# Fitting a helical minibinder to an Exiguobacterium protein

The surface this binder covers is a long stretch of helices and a connecting loop, where methionines and other nonpolar side chains lie among glutamines and charged residues. It belongs to UPF0342 protein NCTC13163_02318 from Exiguobacterium.

Target sequence: MSQTNLYDHAYQLEKALRDSEEFTNLSSLYDRVNADAEANQLFADFREIQMTLQQKQMQGEEISEQEMMDAQTKMMNVQQNELIMELMQEEQRMHQLVTEVTKIIMKPLEELYAPMVNENEVQ

Starting binder, 69 residues: SSEEERALIVAYYLAYFLYFEIISKLNKAIREAKAAGDKEGEALLKAIKKAVEELFEKVKKELDRLMAQ

Predicted complex (target, then binder):
Amino acid sequence: MSQTNLYDHAYQLEKALRDSEEFTNLSSLYDRVNADAEANQLFADFREIQMTLQQKQMQGEEISEQEMMDAQTKMMNVQQNELIMELMQEEQRMHQLVTEVTKIIMKPLEELYAPMVNENEVQ
Amino acid sequence: SSEEERALIVAYYLAYFLYFEIISKLNKAIREAKAAGDKEGEALLKAIKKAVEELFEKVKKELDRLMAQ
Repeated sequence: MSQTNLYDHAYQLEKALRDSEEFTNLSSLYDRVNADAEANQLFADFREIQMTLQQKQMQGEEISEQEMMDAQTKMMNVQQNELIMELMQEEQRMHQLVTEVTKIIMKPLEELYAPMVNENEVQ
Repeated sequence: SSEEERALIVAYYLAYFLYFEIISKLNKAIREAKAAGDKEGEALLKAIKKAVEELFEKVKKELDRLMAQ
């Protein structure tokens, strides 16, 4: 109790996340995509080009027009697959959940370090 | 609607890939300006890069907002 035992609370949060509707739906959709050979391949191709472009941008390498067109083609291919689009919707919902939880966790630090007046005045 | 959400996700990823291309070209231009000793060009390009990064962060935020409806 004297340390608040922050790790116990973190594990409780982990358990709550695993039990959430958002996680359960996402996990089920990943299983369904992985079991569907066509969806699995399309999603893997999409993720591969996504990661390749990200690595090139981080390393300062040039991204060719052909690579950009390939990425757009991969996105068009996945958008025509209903199972992948359901998965991507659930991924976005999970992202929103994690973002909101993160805001809660970071609030004490943001309050401690933020220039209180400038950011509030701008927006 | 589910169709509107899907259209937003598609639009986001197309913008995301375009963003990577633009940043890649800006990084190359920044390297070239630095190698040439063009301090004014380097500073301008870095400011443009920062503006592009901030614009894309707003695109991500707007997607999150619209998907939360």

All structures and outcomes here are computed predictions, with no experimental check. Each design makes one swap in the baseline, the best binder so far.

## Design 1

Problem: The binder's Ile9, on its first helix, rests against target Met85, Met88 and Gln89. What does glutamate in place of Ile9 do?

Solution: The predicted effect is negative. No reliable bound arrangement emerges, probably because a charge is poorly suited to lying between methionines.

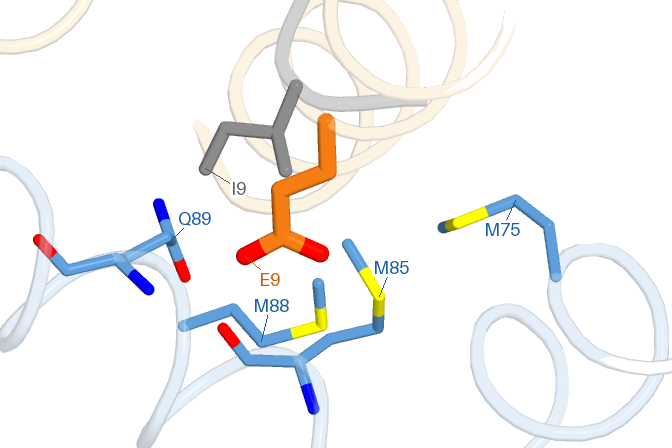
Glutamate (orange) in place of Ile9 (gray), overlaid on the baseline pose near target Met85, Met88 and Gln89 (blue). Only one of the repeated predictions is pictured each time, with dashes for its possible hydrogen bonds; the text goes by what most predictions agree on, which may be fewer bonds.

## Design 2

Problem: Further along that helix, Ser24 has no consistent target partner. How does glutamine in place of Ser24 fare?

Solution: This design is a poorer predicted binder. Its placement is uncertain, and the starting contacts do not explain the loss.

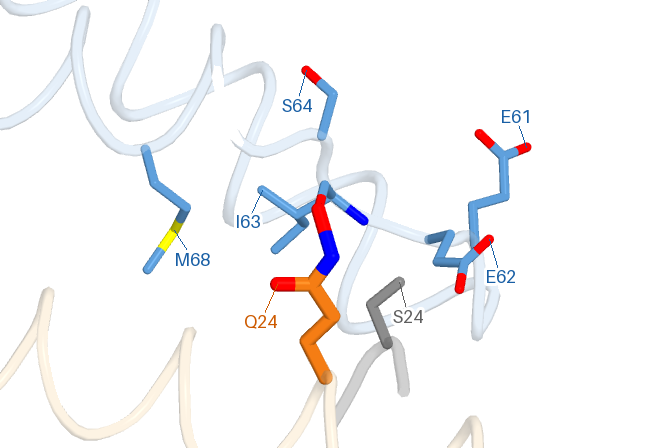
Glutamine in place of Ser24, near target Glu62, Ile63 and Ser64.

## Design 3

Problem: Arg6, early in the binder's first helix, forms a salt bridge with target Glu82 and lies against Met85. What follows from asparagine in place of Arg6?

Solution: The swap is predicted to be harmful, and no dependable pose is found. Short, neutral asparagine presumably replaces neither the charge nor the reach.

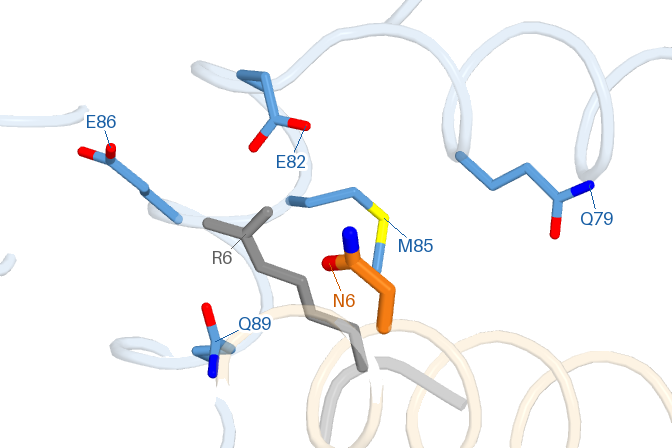
Asparagine in place of Arg6, overlaid on the baseline pose near target Glu82 and Met85.

## Design 4

Problem: One turn along, the binder's Val10 touches target Gln79. What about alanine in place of Val10?

Solution: The result is a poorer predicted binder that cannot be placed with confidence. Removing two methyl groups may leave too little side chain to meet the target.

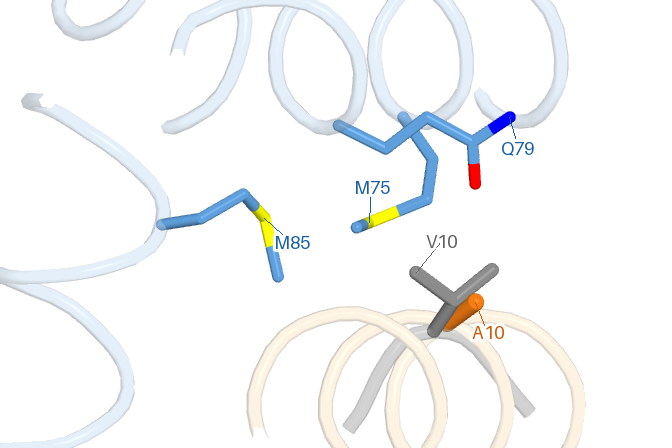
Alanine in place of Val10, overlaid on the baseline pose near target Met75, Gln79 and Met85.

## Design 5

Problem: The binder's Arg6 still meets target Glu82 and Met85. How does glycine in place of Arg6 compare?

Solution: The predicted effect is negative, with the pose left unresolved. Glycine has no side chain for either contact, and its flexibility may also weaken the helix.

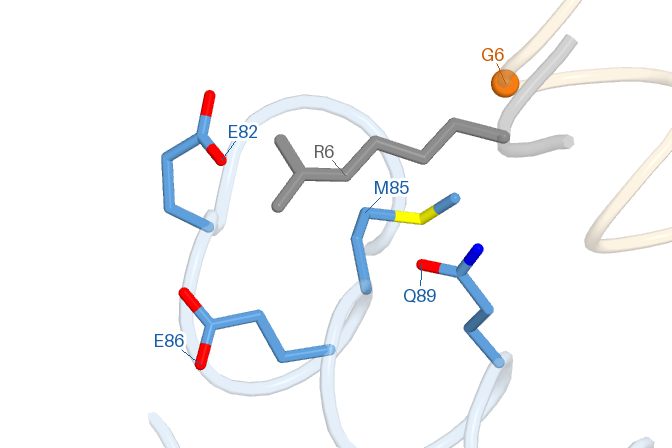
Glycine in place of Arg6, near target Glu82 and Met85.

## Design 6

Problem: Leu63, on the binder's second helix, makes no lasting target contact. What does phenylalanine in place of Leu63 do?

Solution: This design is a far better predicted binder and becomes the baseline. The ring lies against target Gln92, while binder Ile9 gains Gln92 and loses Met85. The larger, flat side chain plausibly helps the second helix reach the target and steady the complex.

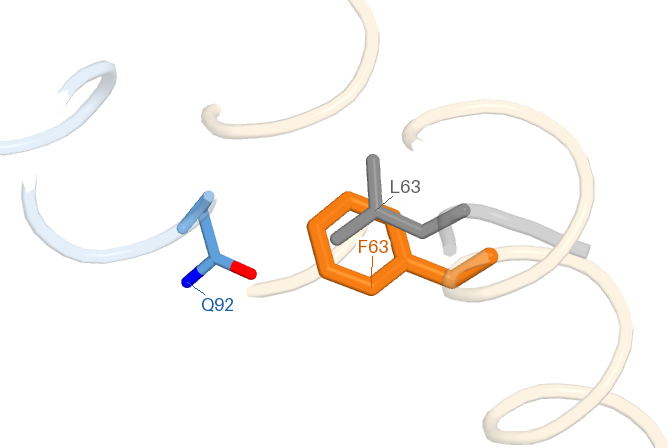
Phenylalanine in place of Leu63, near target Gln92.

## Design 7

Problem: Binder Arg6 now pairs with target Glu82, touches Met85 and Gln89, and hydrogen-bonds to Gln89. What happens with lysine in place of Arg6?

Solution: The swap is predicted to be harmless, and the baseline stays. Lysine keeps these contacts except the hydrogen bond, and binder Ile9 regains target Met85. Length and positive charge seem to be what counts.

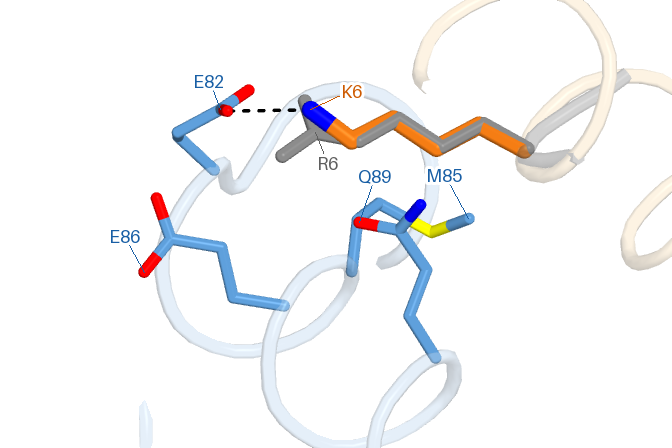
Lysine in place of Arg6, near target Glu82, Met85 and Gln89.

## Design 8

Problem: Next door, binder Glu5 hydrogen-bonds to target Gln89 and forms a salt bridge with Arg93. How does asparagine in place of Glu5 fare?

Solution: It is predicted to be harmful. Asparagine only grazes Gln89, and the salt bridge disappears. Binder Ser2 and Arg6 lose their hydrogen bonds to target Gln89, and Ile9 loses target Gln92. This wider loosening may matter more than any single bond.

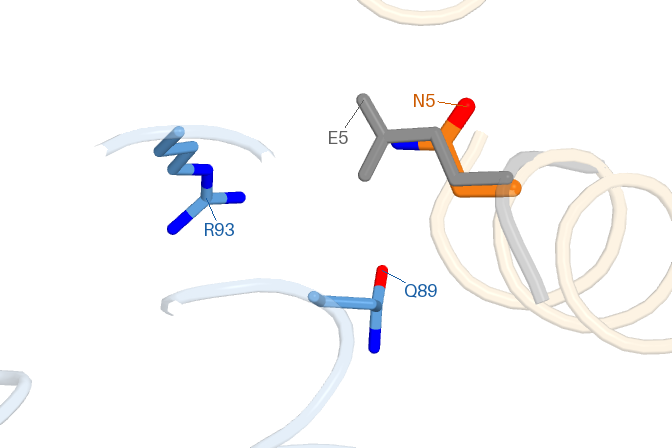
Asparagine in place of Glu5, near target Gln89 and Arg93.

## Design 9

Problem: Glu21, midway along the binder's first helix, touches target Met68. What comes of tyrosine in place of Glu21?

Solution: The predicted effect is positive, making this the baseline. Tyrosine spreads across target Ile63, Ser64, Glu65 and Met68. Binder Ser24 now touches target Glu62 and Lys25 forms a salt bridge with it, although binder Ile23 eases away from target Gln57. The broad ring likely helps seat the helix against the loop.

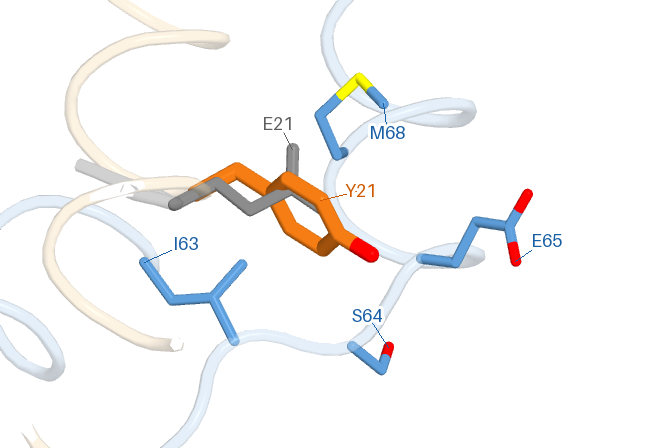
Tyrosine in place of Glu21, near target Ile63, Ser64, Glu65 and Met68.

## Design 10

Problem: In this baseline, binder Glu5 has just its hydrogen bond to target Gln89. What does lysine in place of Glu5 do?

Solution: The predicted effect is neutral, so Glu5 stays. Lysine scarcely reaches Gln89 and binder Ser2 loses its backbone bond there, but binder Ile9 gains target Met85, and Leu14 and Phe17 add contacts with target Gln72. These gains may compensate, and this time there is no salt bridge to lose.

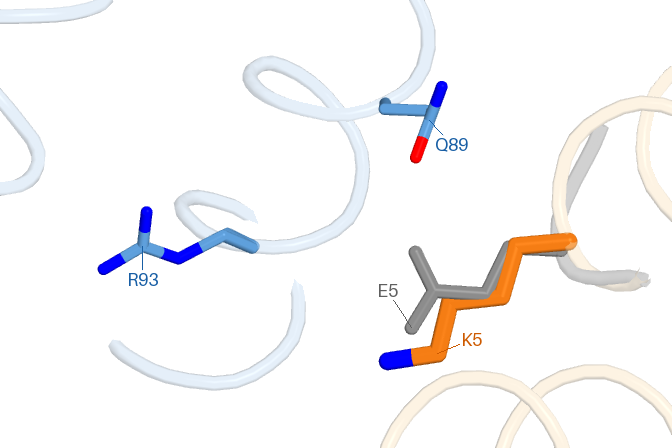
Lysine in place of Glu5, near target Gln89 and Arg93.

## Design 11

Problem: Binder Ser24 now sits against target Glu62 and Ile63, hydrogen-bonding to the latter's backbone. What about phenylalanine in place of Ser24?

Solution: This is a far poorer predicted binder. The ring touches both residues but cannot make the hydrogen bond. Binder Tyr21 loses target Ile63 and Ser64, and Lys25 loses its salt bridge, while binder Phe17 and Leu18 pick up target Met68. The bulk probably pushes the loop away from its partners.

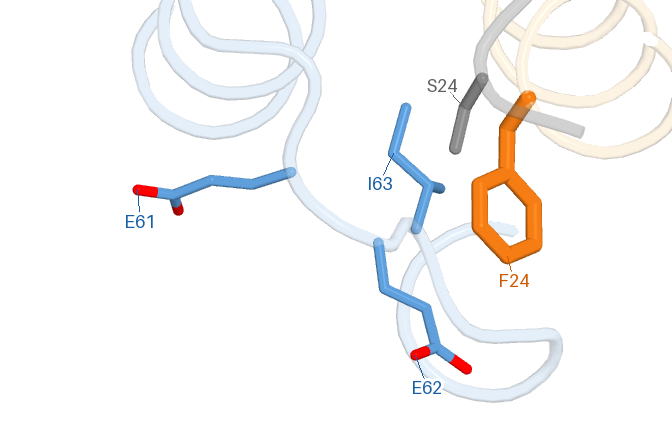
Phenylalanine in place of Ser24, near target Glu61, Glu62 and Ile63.

## Design 12

Problem: Binder Arg6 retains its contacts with target Glu82, Met85 and Gln89. How does lysine in place of Arg6 fare on the current baseline?

Solution: Predicted binding is about unchanged, and Arg6 stays. Lysine again keeps the salt bridge and packing without the hydrogen bond, supporting the case for length and charge. Binder Tyr13 gains a hydrogen bond to target Arg47, while binder Asp64 loses one to target His95.

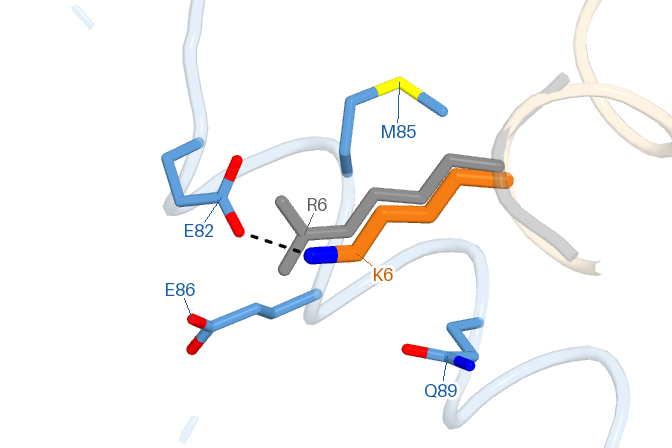
Lysine in place of Arg6, beside target Glu82, Met85 and Gln89.

## Design 13

Problem: Leu14, on the binder's first helix, leans on target Gln72 and Met75. What follows from valine in place of Leu14?

Solution: The swap is predicted to be harmless but is not kept. Valine gives up that packing, while a backbone hydrogen bond to Gln72 appears and binder Phe17 also reaches Gln72. The changes may roughly cancel.

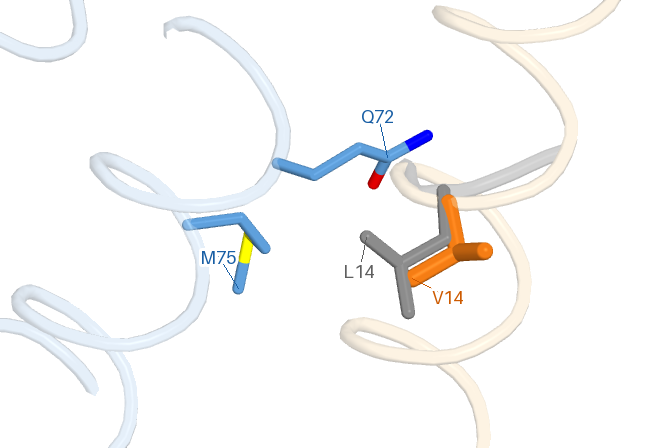
Valine in place of Leu14, near target Gln72 and Met75.

## Design 14

Problem: On the same helix, Ile23 only brushes target Gln57. What does histidine in place of Ile23 do?

Solution: The predicted effect is negligible, and the baseline stands. Histidine meets Gln57 just as lightly, suggesting a position at the margin of the interface.

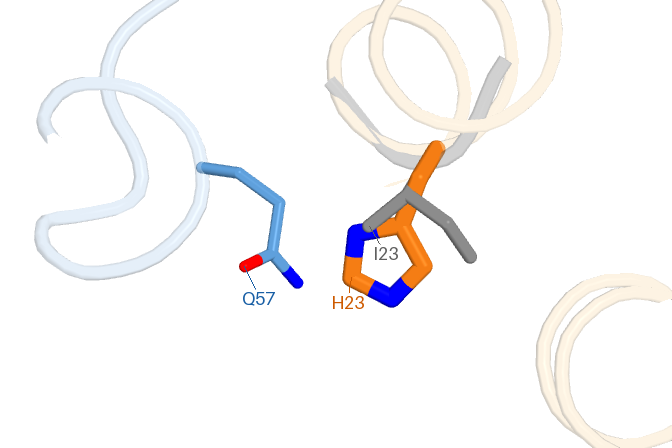
Histidine in place of Ile23, near target Gln57.

## Design 15

Problem: With binder Ser24 touching target Glu62 and bonded to the Ile63 backbone, how does glutamine in place of Ser24 compare?

Solution: It gives a poorer predicted binder. Glutamine keeps only the Glu62 contact. Binder Tyr21 loses target Ser64 and Lys25 loses its salt bridge, though Phe17 gains target Met68. Both a polar and an aromatic replacement disturb the loop contacts, so serine's small size and short hydrogen-bonding reach probably matter.

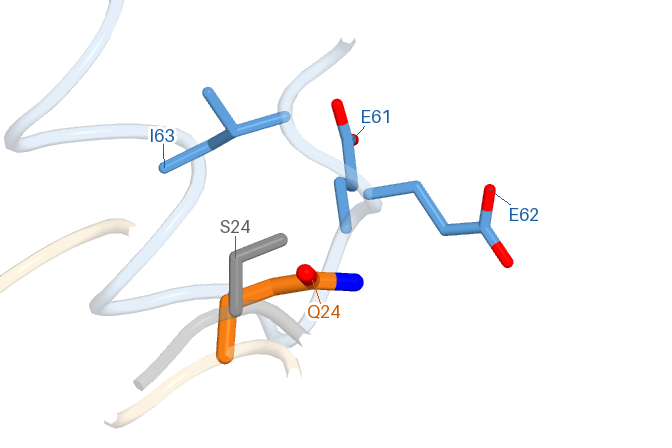
Glutamine in place of Ser24, near target Glu61, Glu62 and Ile63.

## Design 16

Problem: Arg31, late in the binder's first helix, hydrogen-bonds to the backbone of target Gly60. What happens with serine in place of Arg31?

Solution: This swap is predicted to be harmless, leaving the baseline as it is. Serine finds no regular partner, and binder Phe17 gains target Gln72. A bond from a flexible side chain at the edge may be worth little.

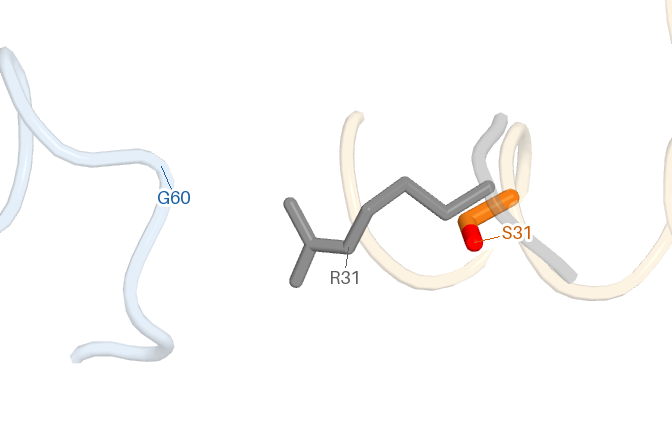
Serine in place of Arg31, near target Gly60.

## Design 17

Problem: Asp64, on the binder's second helix, hydrogen-bonds to target His95 and has a backbone hydrogen bond with Gln96. What about glutamate in place of Asp64?

Solution: The predicted effect is neutral, and Asp64 stays. The longer acid keeps the His95 bond and loses the Gln96 one, which appears dispensable.

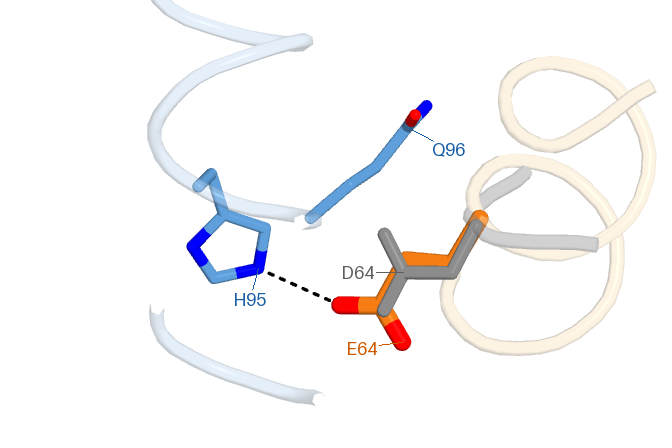
Glutamate in place of Asp64, near target His95 and Gln96.

## Design 18

Problem: Phe20, on the binder's first helix, covers target Leu53, Gln54 and Gln57. What comes of leucine in place of Phe20?

Solution: The swap is predicted to be helpful and enters the baseline. Leucine keeps Leu53 and Gln57. Binder Leu14 gains a backbone hydrogen bond with target Gln72, which Phe17 now touches too, while binder Ser24 loses target Glu62. A smaller nonpolar side chain may let the helix settle, but the same Gln72 contacts appear in neutral designs and do not alone explain the gain.

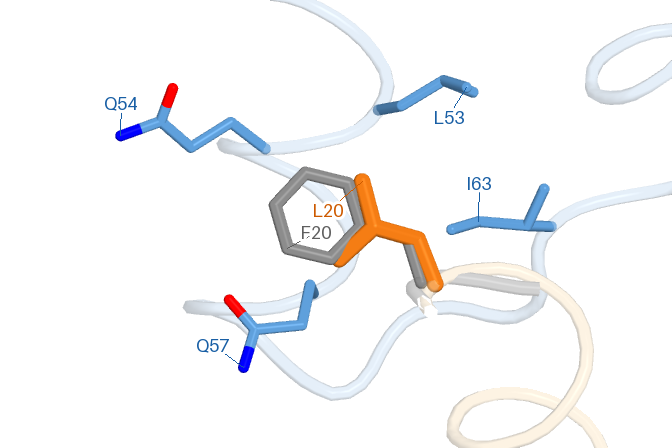
Leucine in place of Phe20, near target Leu53, Gln54 and Gln57.

## Design 19

Problem: One turn earlier, binder Phe17 contacts target Phe46, Gln50, Leu53, Ala71 and Gln72. What does lysine in place of Phe17 do?

Solution: The predicted effect is strongly negative. The binder adopts a different pose, in which lysine touches target Gln50 and forms a salt bridge with Glu91. The largely nonpolar pocket probably cannot accommodate a charge where the ring sat.

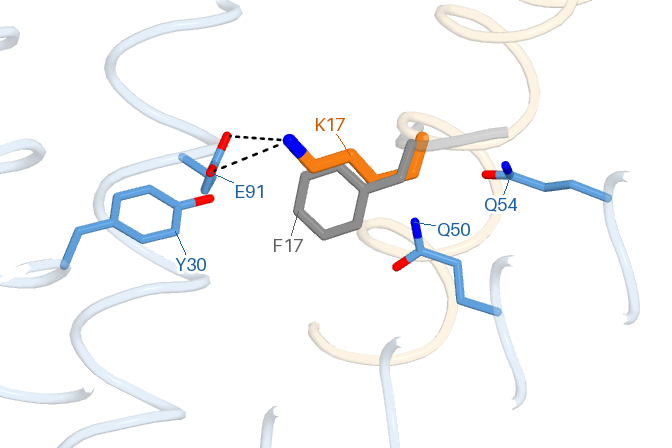
Lysine in place of Phe17, with the baseline binder overlaid on the new pose near target Tyr30, Gln50, Gln54 and Glu91.

## What this target wants

Design 18 is the best overall and a far better predicted binder than the start. It carries phenylalanine in place of Leu63, tyrosine in place of Glu21 and leucine in place of Phe20.

Final sequence: SSEEERALIVAYYLAYFLYLYIISKLNKAIREAKAAGDKEGEALLKAIKKAVEELFEKVKKEFDRLMAQ

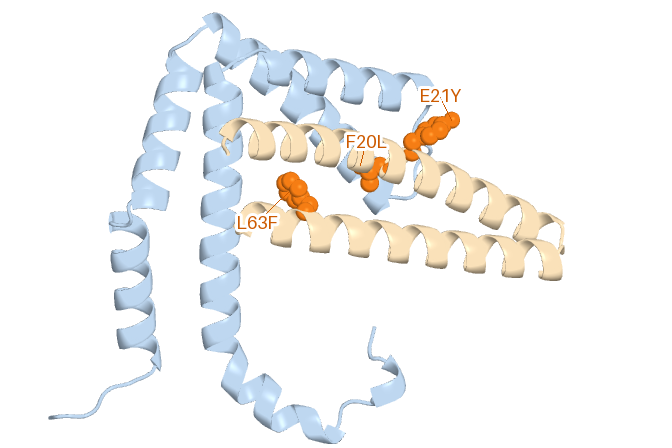
The final complex, with the target pale blue, the binder pale orange and side chains that differ from the start as orange spheres.

The predictions favor a largely nonpolar stripe along the binder's first helix: Ile9 against target Met85 and Met88, Val10 against Met75 and Gln79, and Phe17 against Phe46 and Leu53. Binder Tyr13 shares this stripe but is never varied. Leucine is preferred to phenylalanine at binder position 20, while aromatic rings are favored at 21, beside the target's loop, and at 63, against target Gln92.

Among the binder's polar positions, the predictions favor a long, positive side chain at 6, facing target Glu82, and a small serine at 24, bonded to the loop backbone. Position 5 accepts glutamate or lysine, and 14, 23, 31 and 64 each tolerate the one alternative tried. The predictions argue against glutamate at 9, lysine at 17, alanine at 10, asparagine at 5, short neutral residues at 6 and added bulk at 24.